# Tuning a nanobody against an Actinomycetaceae cupin

The target is a cupin type-2 domain-containing protein from Actinomycetaceae: MTTHDTFVLRRNADMQREAREHMRDGAGTVHLTHILKPEEMFGRGRMFSEITLQPGESIGVHDHQGESEFYYILAGRGTYAVDDETFEVAAGDLTVVPDHHRHGIENTGDEPLVFIALILFTDDHE

The starting nanobody (VHH) is: QVQLVESGGGVVQAGGSLRLSCAASGSIDSILVTAWYRQAPGNVRRLVAAIIMSDGRTNYEDSVRGRFTISRDNAENTVSLQMNSLKPEDTAIYYCNVLKYDPDDDSATRSWGQGTQVTVSS

Folding the sequences together gives this model.
Amino acid sequence: MTTHDTFVLRRNADMQREAREHMRDGAGTVHLTHILKPEEMFGRGRMFSEITLQPGESIGVHDHQGESEFYYILAGRGTYAVDDETFEVAAGDLTVVPDHHRHGIENTGDEPLVFIALILFTDDHE
Amino acid sequence: QVQLVESGGGVVQAGGSLRLSCAASGSIDSILVTAWYRQAPGNVRRLVAAIIMSDGRTNYEDSVRGRFTISRDNAENTVSLQMNSLKPEDTAIYYCNVLKYDPDDDSATRSWGQGTQVTVSS
Repeated sequence: MTTHDTFVLRRNADMQREAREHMRDGAGTVHLTHILKPEEMFGRGRMFSEITLQPGESIGVHDHQGESEFYYILAGRGTYAVDDETFEVAAGDLTVVPDHHRHGIENTGDEPLVFIALILFTDDHE
Repeated sequence: QVQLVESGGGVVQAGGSLRLSCAASGSIDSILVTAWYRQAPGNVRRLVAAIIMSDGRTNYEDSVRGRFTISRDNAENTVSLQMNSLKPEDTAIYYCNVLKYDPDDDSATRSWGQGTQVTVSS
């Protein structure tokens, strides 16, 4: 990646990868591939990452304040929780948690659940 | 912890200039992006300009592009907003904001300054 050009091309092999145990008090190990670094969002967001959950793994239910999070499902199936409701999700589905709400997601299927997570800041938060 | 102190606000005639400054202290190595937001009365706080602290790349709201310049001084831990050709619609409280790594959340989070008033009279 060049920092003085007007564009970015980042090869998949060059993306940063991490594993988080019990993310948001969830089950198992969450694997993240950071497509953008937080600073590359110029203060308009803080996450653009591909996330993989193996069967039974989850991201625990958590709050968002001053921001909204989007999950776009690429593969697999799971259970998405938002506030007091749950929904099954599958490839091609989008979830959006609004600002000031709680959500989480679990792989309740038998294959990897793969999705994009995007966090954008809202205009009316402080 | 990061503390932010804004300065340089005031009253200026249309067509004039002001330079805002944001001084950061505390855990400053954790700062990834510094930005200026502004809030006019009765409106939401909106992003004006941002700068990536590691490499100096910038982004601007369209209405200020070409008139405002955000710049950094990493040695003094300050970020400035040079505001030229000011218009009455630029009147707002201007806030310094940083996106920083927060080890308690194991993620990036935002911190805000107290704001500084800019008033542009015609």

Numbering runs sequentially along each chain, without an antibody scheme. The structures are computed, so every effect on binding is a prediction rather than a measurement.

The site includes a short target helix (P38, E39, E40), the following loop with F42 and G43, strand residues R46 and F121, and the acidic tail from D123 to E126. The nanobody's CDR1 and CDR2 meet the helix and F42, its CDR3 reaches R20, R46 and F121, and its framework lies against the loop and tail.

## I52→P and D55→G

With I52→P and D55→G in CDR2, the mutant scores far below the starting design. I52 rests against target E39 and F42, while D55 has no stable partner. The mutant cannot be placed reliably. Proline may distort the loop or lose that packing, but the two effects are not separated.

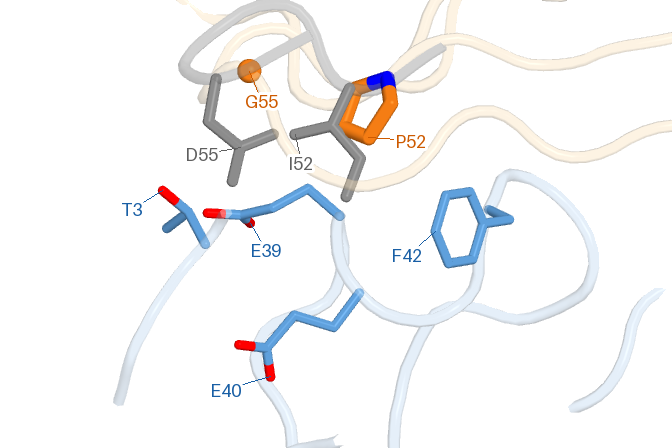
I52→P and D55→G overlaid on the earlier pose near target T3, E39, E40 and F42, with old side chains gray, new ones orange and target residues blue. Dashes in these pictures mark polar contacts in a single prediction; the text goes by what most predictions agree on, which may be fewer bonds.

## R57→N

R57→N in CDR2 is predicted to impair binding severely. The arginine forms a salt bridge with target E40 and lies against F42, whereas the mutant finds no convincing pose. Asparagine is shorter and neutral, so it probably lacks both the reach and the charge needed here.

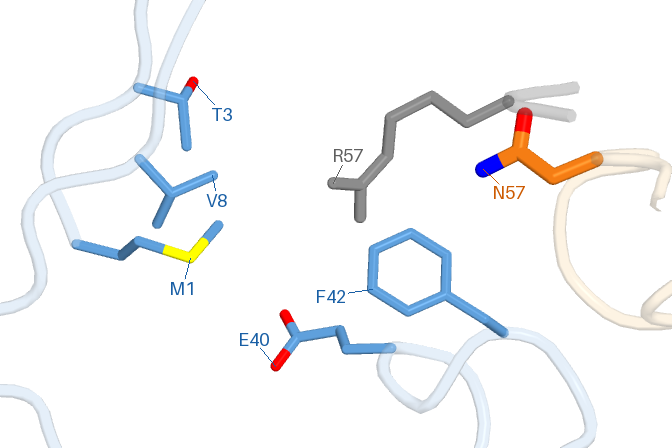
R57→N with target T3, V8, E40 and F42.

## D55→N

The modelled interface deteriorates sharply with D55→N alone. This CDR2 aspartate has no consistent target contact, and the mutant's placement is uncertain, so the contacts do not explain the loss.

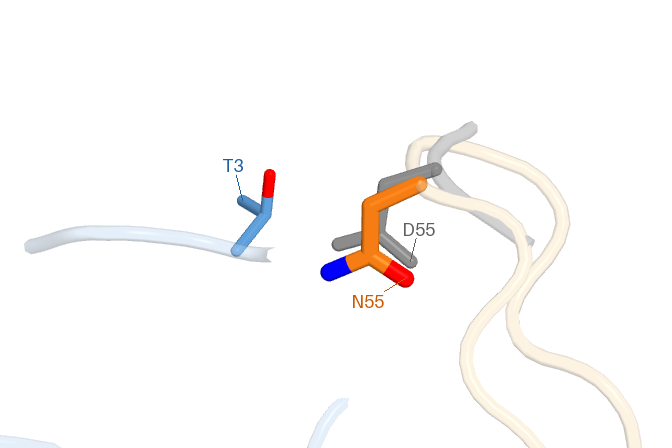
D55→N overlaid on the earlier pose beside target T3.

## L32→Q and R110→T

Pairing L32→Q in CDR1 with R110→T in CDR3 scores below the starting design. L32 touches target P38, while R110 lies against target F121 and hydrogen-bonds to H125 and the G66 backbone. No dependable pose emerges. Threonine may be too short for those interactions, though either substitution could be responsible.

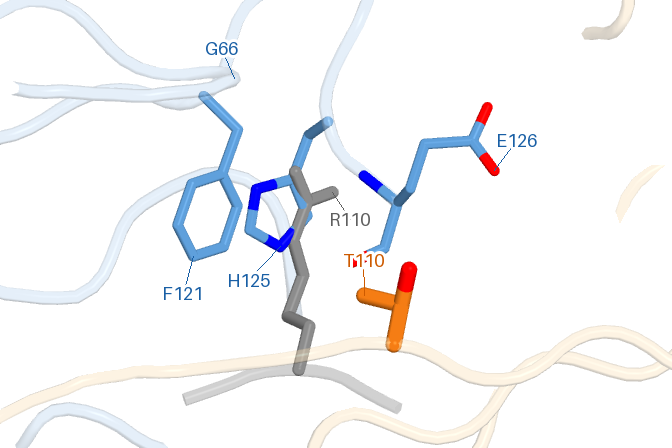
R110→T with target G66, F121, H125 and E126.

## L32→G and K100→Q

L32→G in CDR1 and K100→Q in CDR3 are predicted to improve binding, and this mutant becomes the running best. Glycine gives up leucine's contact with target P38 and only grazes E39. Position 100 has no steady partner before or after.

Elsewhere, binder Y101 picks up target P38, and binder I52 and R57 gain packing against E40, although contacts from V44 to target D124 and from R110 to target G66 disappear. Removing leucine may let the loops settle around the helix, but K100→Q could also contribute.

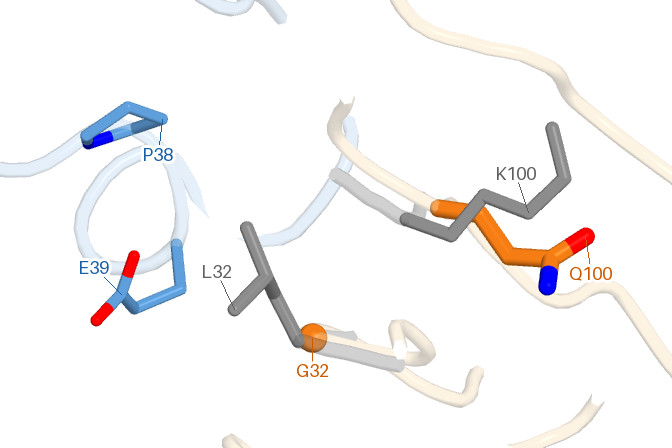
L32→G and K100→Q with target P38 and E39.

## R57→L and N59→G

The CDR2 pair R57→L and N59→G scores far below the running best. R57 pairs with target E40 and N59 leans on target F42, but the mutant has no reliable pose. Leucine cannot form a salt bridge and glycine offers no side chain, so both plausibly cost something.

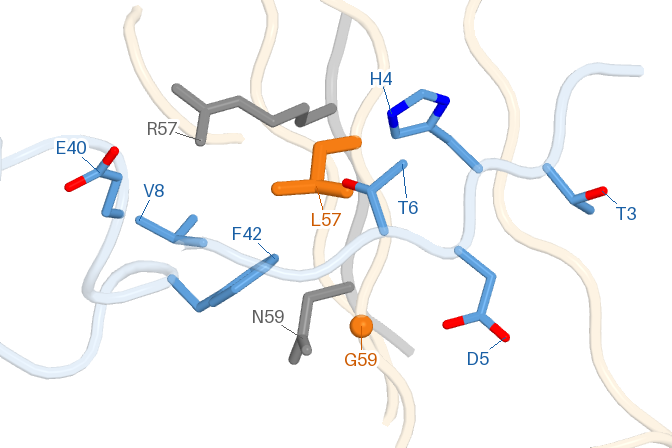
R57→L and N59→G with target T3 to T6, E40 and F42.

## G56→N and R110→K

G56→N in CDR2 with R110→K in CDR3 leaves predicted binding about level, and neither is kept. Position 56 loses a faint contact with target T3. Lysine retains the packing against target F121, hydrogen-bonds to the D123 backbone and forms a salt bridge with D124. Another long, positive side chain thus seems acceptable beside the acidic tail.

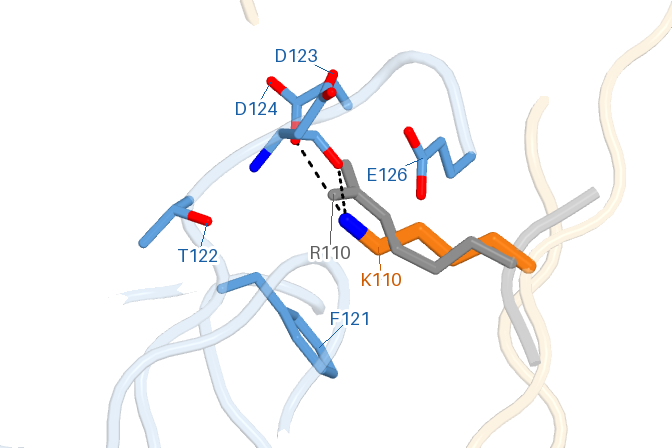
R110→K with target F121, D123, D124 and E126.

## V33→L and P103→L

The modelled interface holds steady with V33→L in CDR1 and P103→L in CDR3, so the running best stays. L33 covers target E39 and F42 just as valine does. Position 103 goes from grazing target R20 to a backbone hydrogen bond with it, but binder D106 loses a salt bridge to target R24, among other shifts. Gains and losses may cancel.

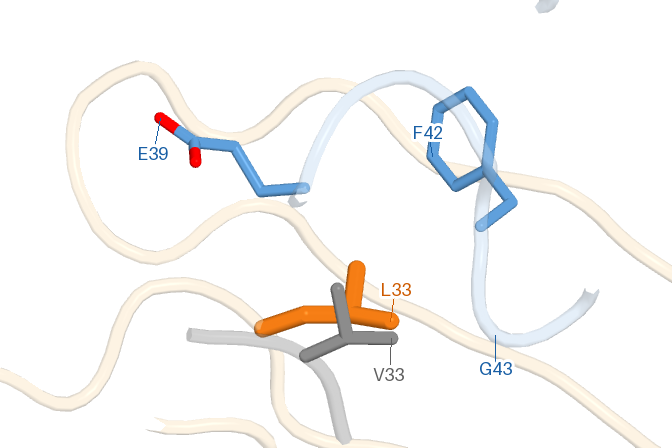
V33→L with target E39, F42 and G43.

## Y101→F and D105→R

With Y101→F and D105→R in CDR3, the modelled interface improves, and both carry forward. Phenylalanine keeps tyrosine's packing against target P38, E39 and R46 without its hydrogen bonds to the P38 and E39 backbone, suggesting that the ring is what matters. Position 105 only brushes target R24 in either form.

Binder R110 also gains contacts with target G43, H125 and E126. Neither substitution can be credited alone.

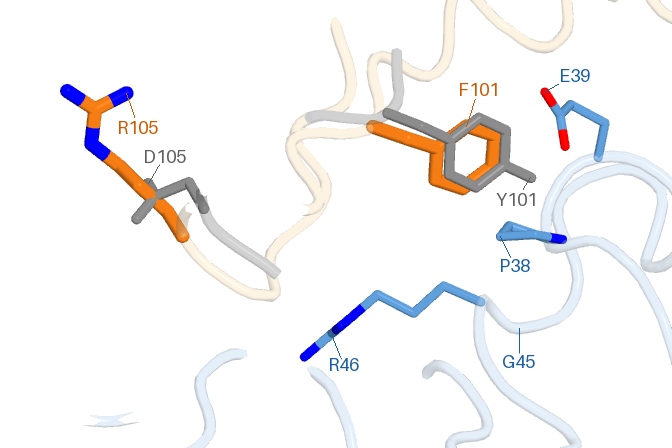
Y101→F and D105→R with target P38, E39, G45 and R46.

## G56→H and R57→H

G56→H and R57→H in CDR2 are predicted to impair binding greatly. H56 merely skims target T3, and H57 skims T2 and F42. Arginine's salt bridge to target E40 is gone. Mostly neutral histidine should ease any repulsion from nearby target R10, but that apparently fails to compensate.

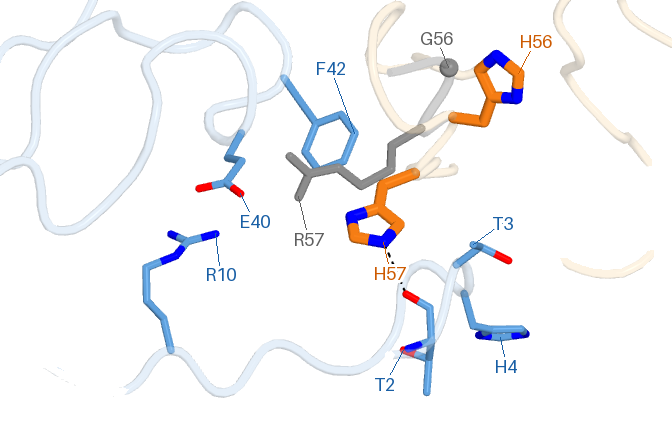
G56→H and R57→H with target T2, T3, R10, E40 and F42.

## A50→F

A50→F in CDR2 scores far below the running best. Alanine lightly touches target F42, and phenylalanine packs against it more fully. However, binder I52 loses its own F42 contact, and R110 loses its hydrogen bond to target H125. The added ring probably crowds an already occupied patch.

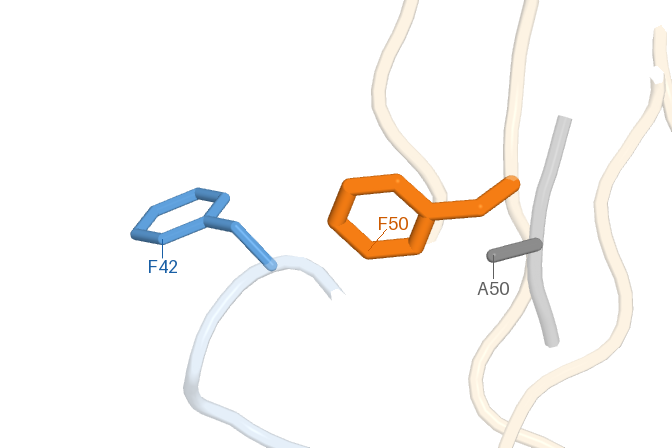
A50→F beside target F42.

## R57→F and S107→P

R57→F in CDR2 with S107→P in CDR3 makes the modelled interface deteriorate badly. The mutant cannot be positioned with confidence. An aromatic ring cannot replace arginine's charge pairing with target E40. S107 hardly contacts target R46, but proline could still disturb CDR3.

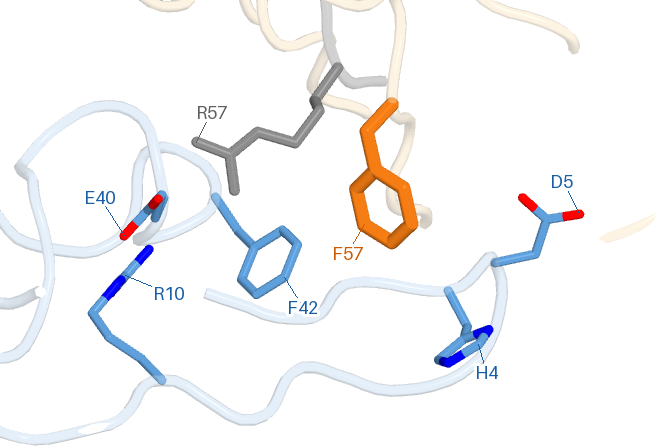
R57→F with target H4, D5, R10, E40 and F42.

## R57→H and P103→V

The mutant carrying R57→H in CDR2 and P103→V in CDR3 scores far below the running best. H57 rests on target T3 instead of pairing with E40, while V103 turns a marginal contact with target R20 into a backbone hydrogen bond. Since leucine at 103 is tolerated in an earlier pair, losing R57 is the likelier cause.

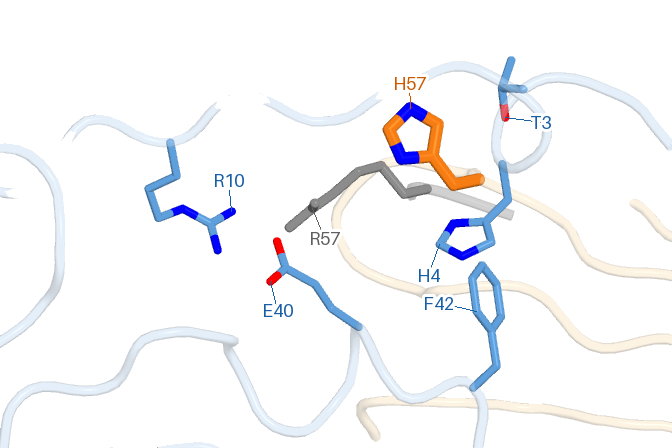
R57→H with target T3, H4, R10, E40 and F42.

## L99→T

L99→T in CDR3 is predicted to improve binding and joins the running best. Leucine contacts target G43 and F121, whereas threonine keeps only F121. Binder R57 gains packing against target T6, while R110 loses contacts with target G43 and H125. The contacts alone do not explain the gain, though a smaller, more polar side chain may fit more comfortably.

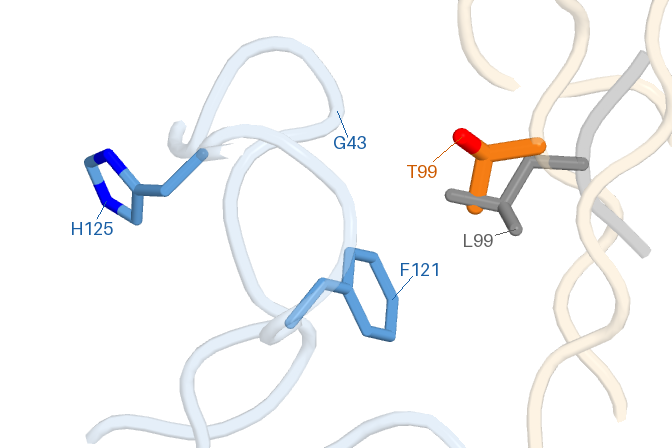
L99→T with target G43, F121 and H125.

## G32→L and T99→F

The modelled interface deteriorates steeply with G32→L in CDR1 and T99→F in CDR3. L32 presses on target E39, which glycine only grazes, and F99 extends beyond target F121 to P38, G43 and R46. Meanwhile, binder F101 loses its packing against E39, and P103 and D106 lose backbone hydrogen bonds to target R20 and R24. Extra bulk at either position may displace CDR3.

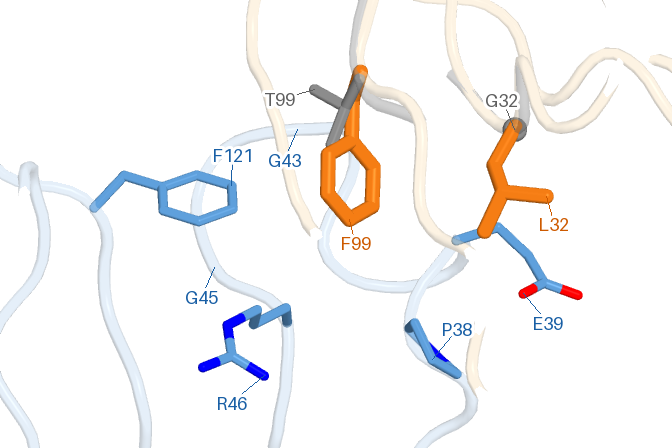
G32→L and T99→F with target P38, E39, G43, R46 and F121.

## S107→D and R110→V

S107→D and R110→V in CDR3 score below the running best. Position 107 remains at the fringe of target R46. Valine contacts target F121, H125 and E126 but cannot make arginine's salt bridges to D123 and D124, a plausible cause that this pair does not isolate.

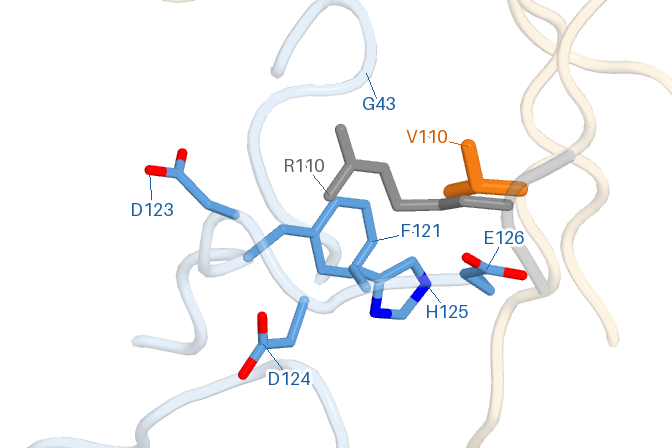
R110→V with target F121 and D123 to E126.

## The resulting design and what the target favors

The overall best carries L32→G, L99→T, K100→Q, Y101→F and D105→R. It scores far above the start and has a confidently predicted interface.

Its sequence is: QVQLVESGGGVVQAGGSLRLSCAASGSIDSIGVTAWYRQAPGNVRRLVAAIIMSDGRTNYEDSVRGRFTISRDNAENTVSLQMNSLKPEDTAIYYCNVTQFDPDRDSATRSWGQGTQVTVSS

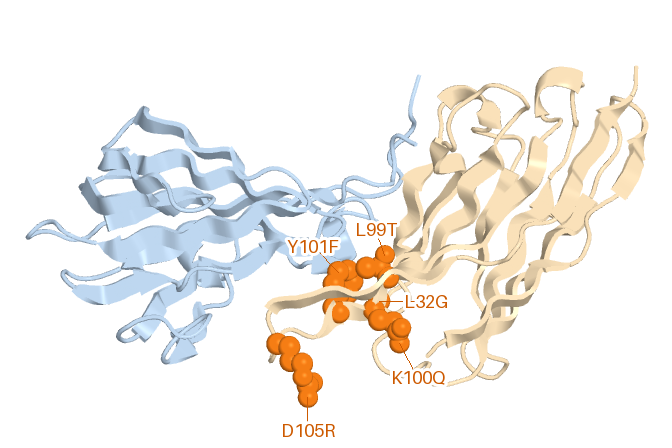
The whole final complex, with the target pale blue, the binder pale orange and side chains that differ from the start as orange spheres.

The predictions most consistently favor arginine at binder position 57, opposite target E40. Every mutant replacing it fares much worse, although only R57→N tests this alone. They also favor a long, positive side chain at 110, beside target F121 and the acidic tail. Binder D106, never substituted, supplies the opposite charge for target R24 and R46.

Around the target helix and F42, the models favor modest hydrophobic side chains at binder 33, 50 and 52, with an aromatic ring at 101 against target P38, E39 and R46. Threonine is preferred over leucine at 99, and glycine appears to suit 32, though that evidence comes from paired substitutions.

For predicted binding, avoid a bulky ring at 50, added bulk at 32 and 99 together, and loss of charge at 57 or 110. Keep binder D55 as well, since even asparagine is costly there despite the lack of a steady target contact.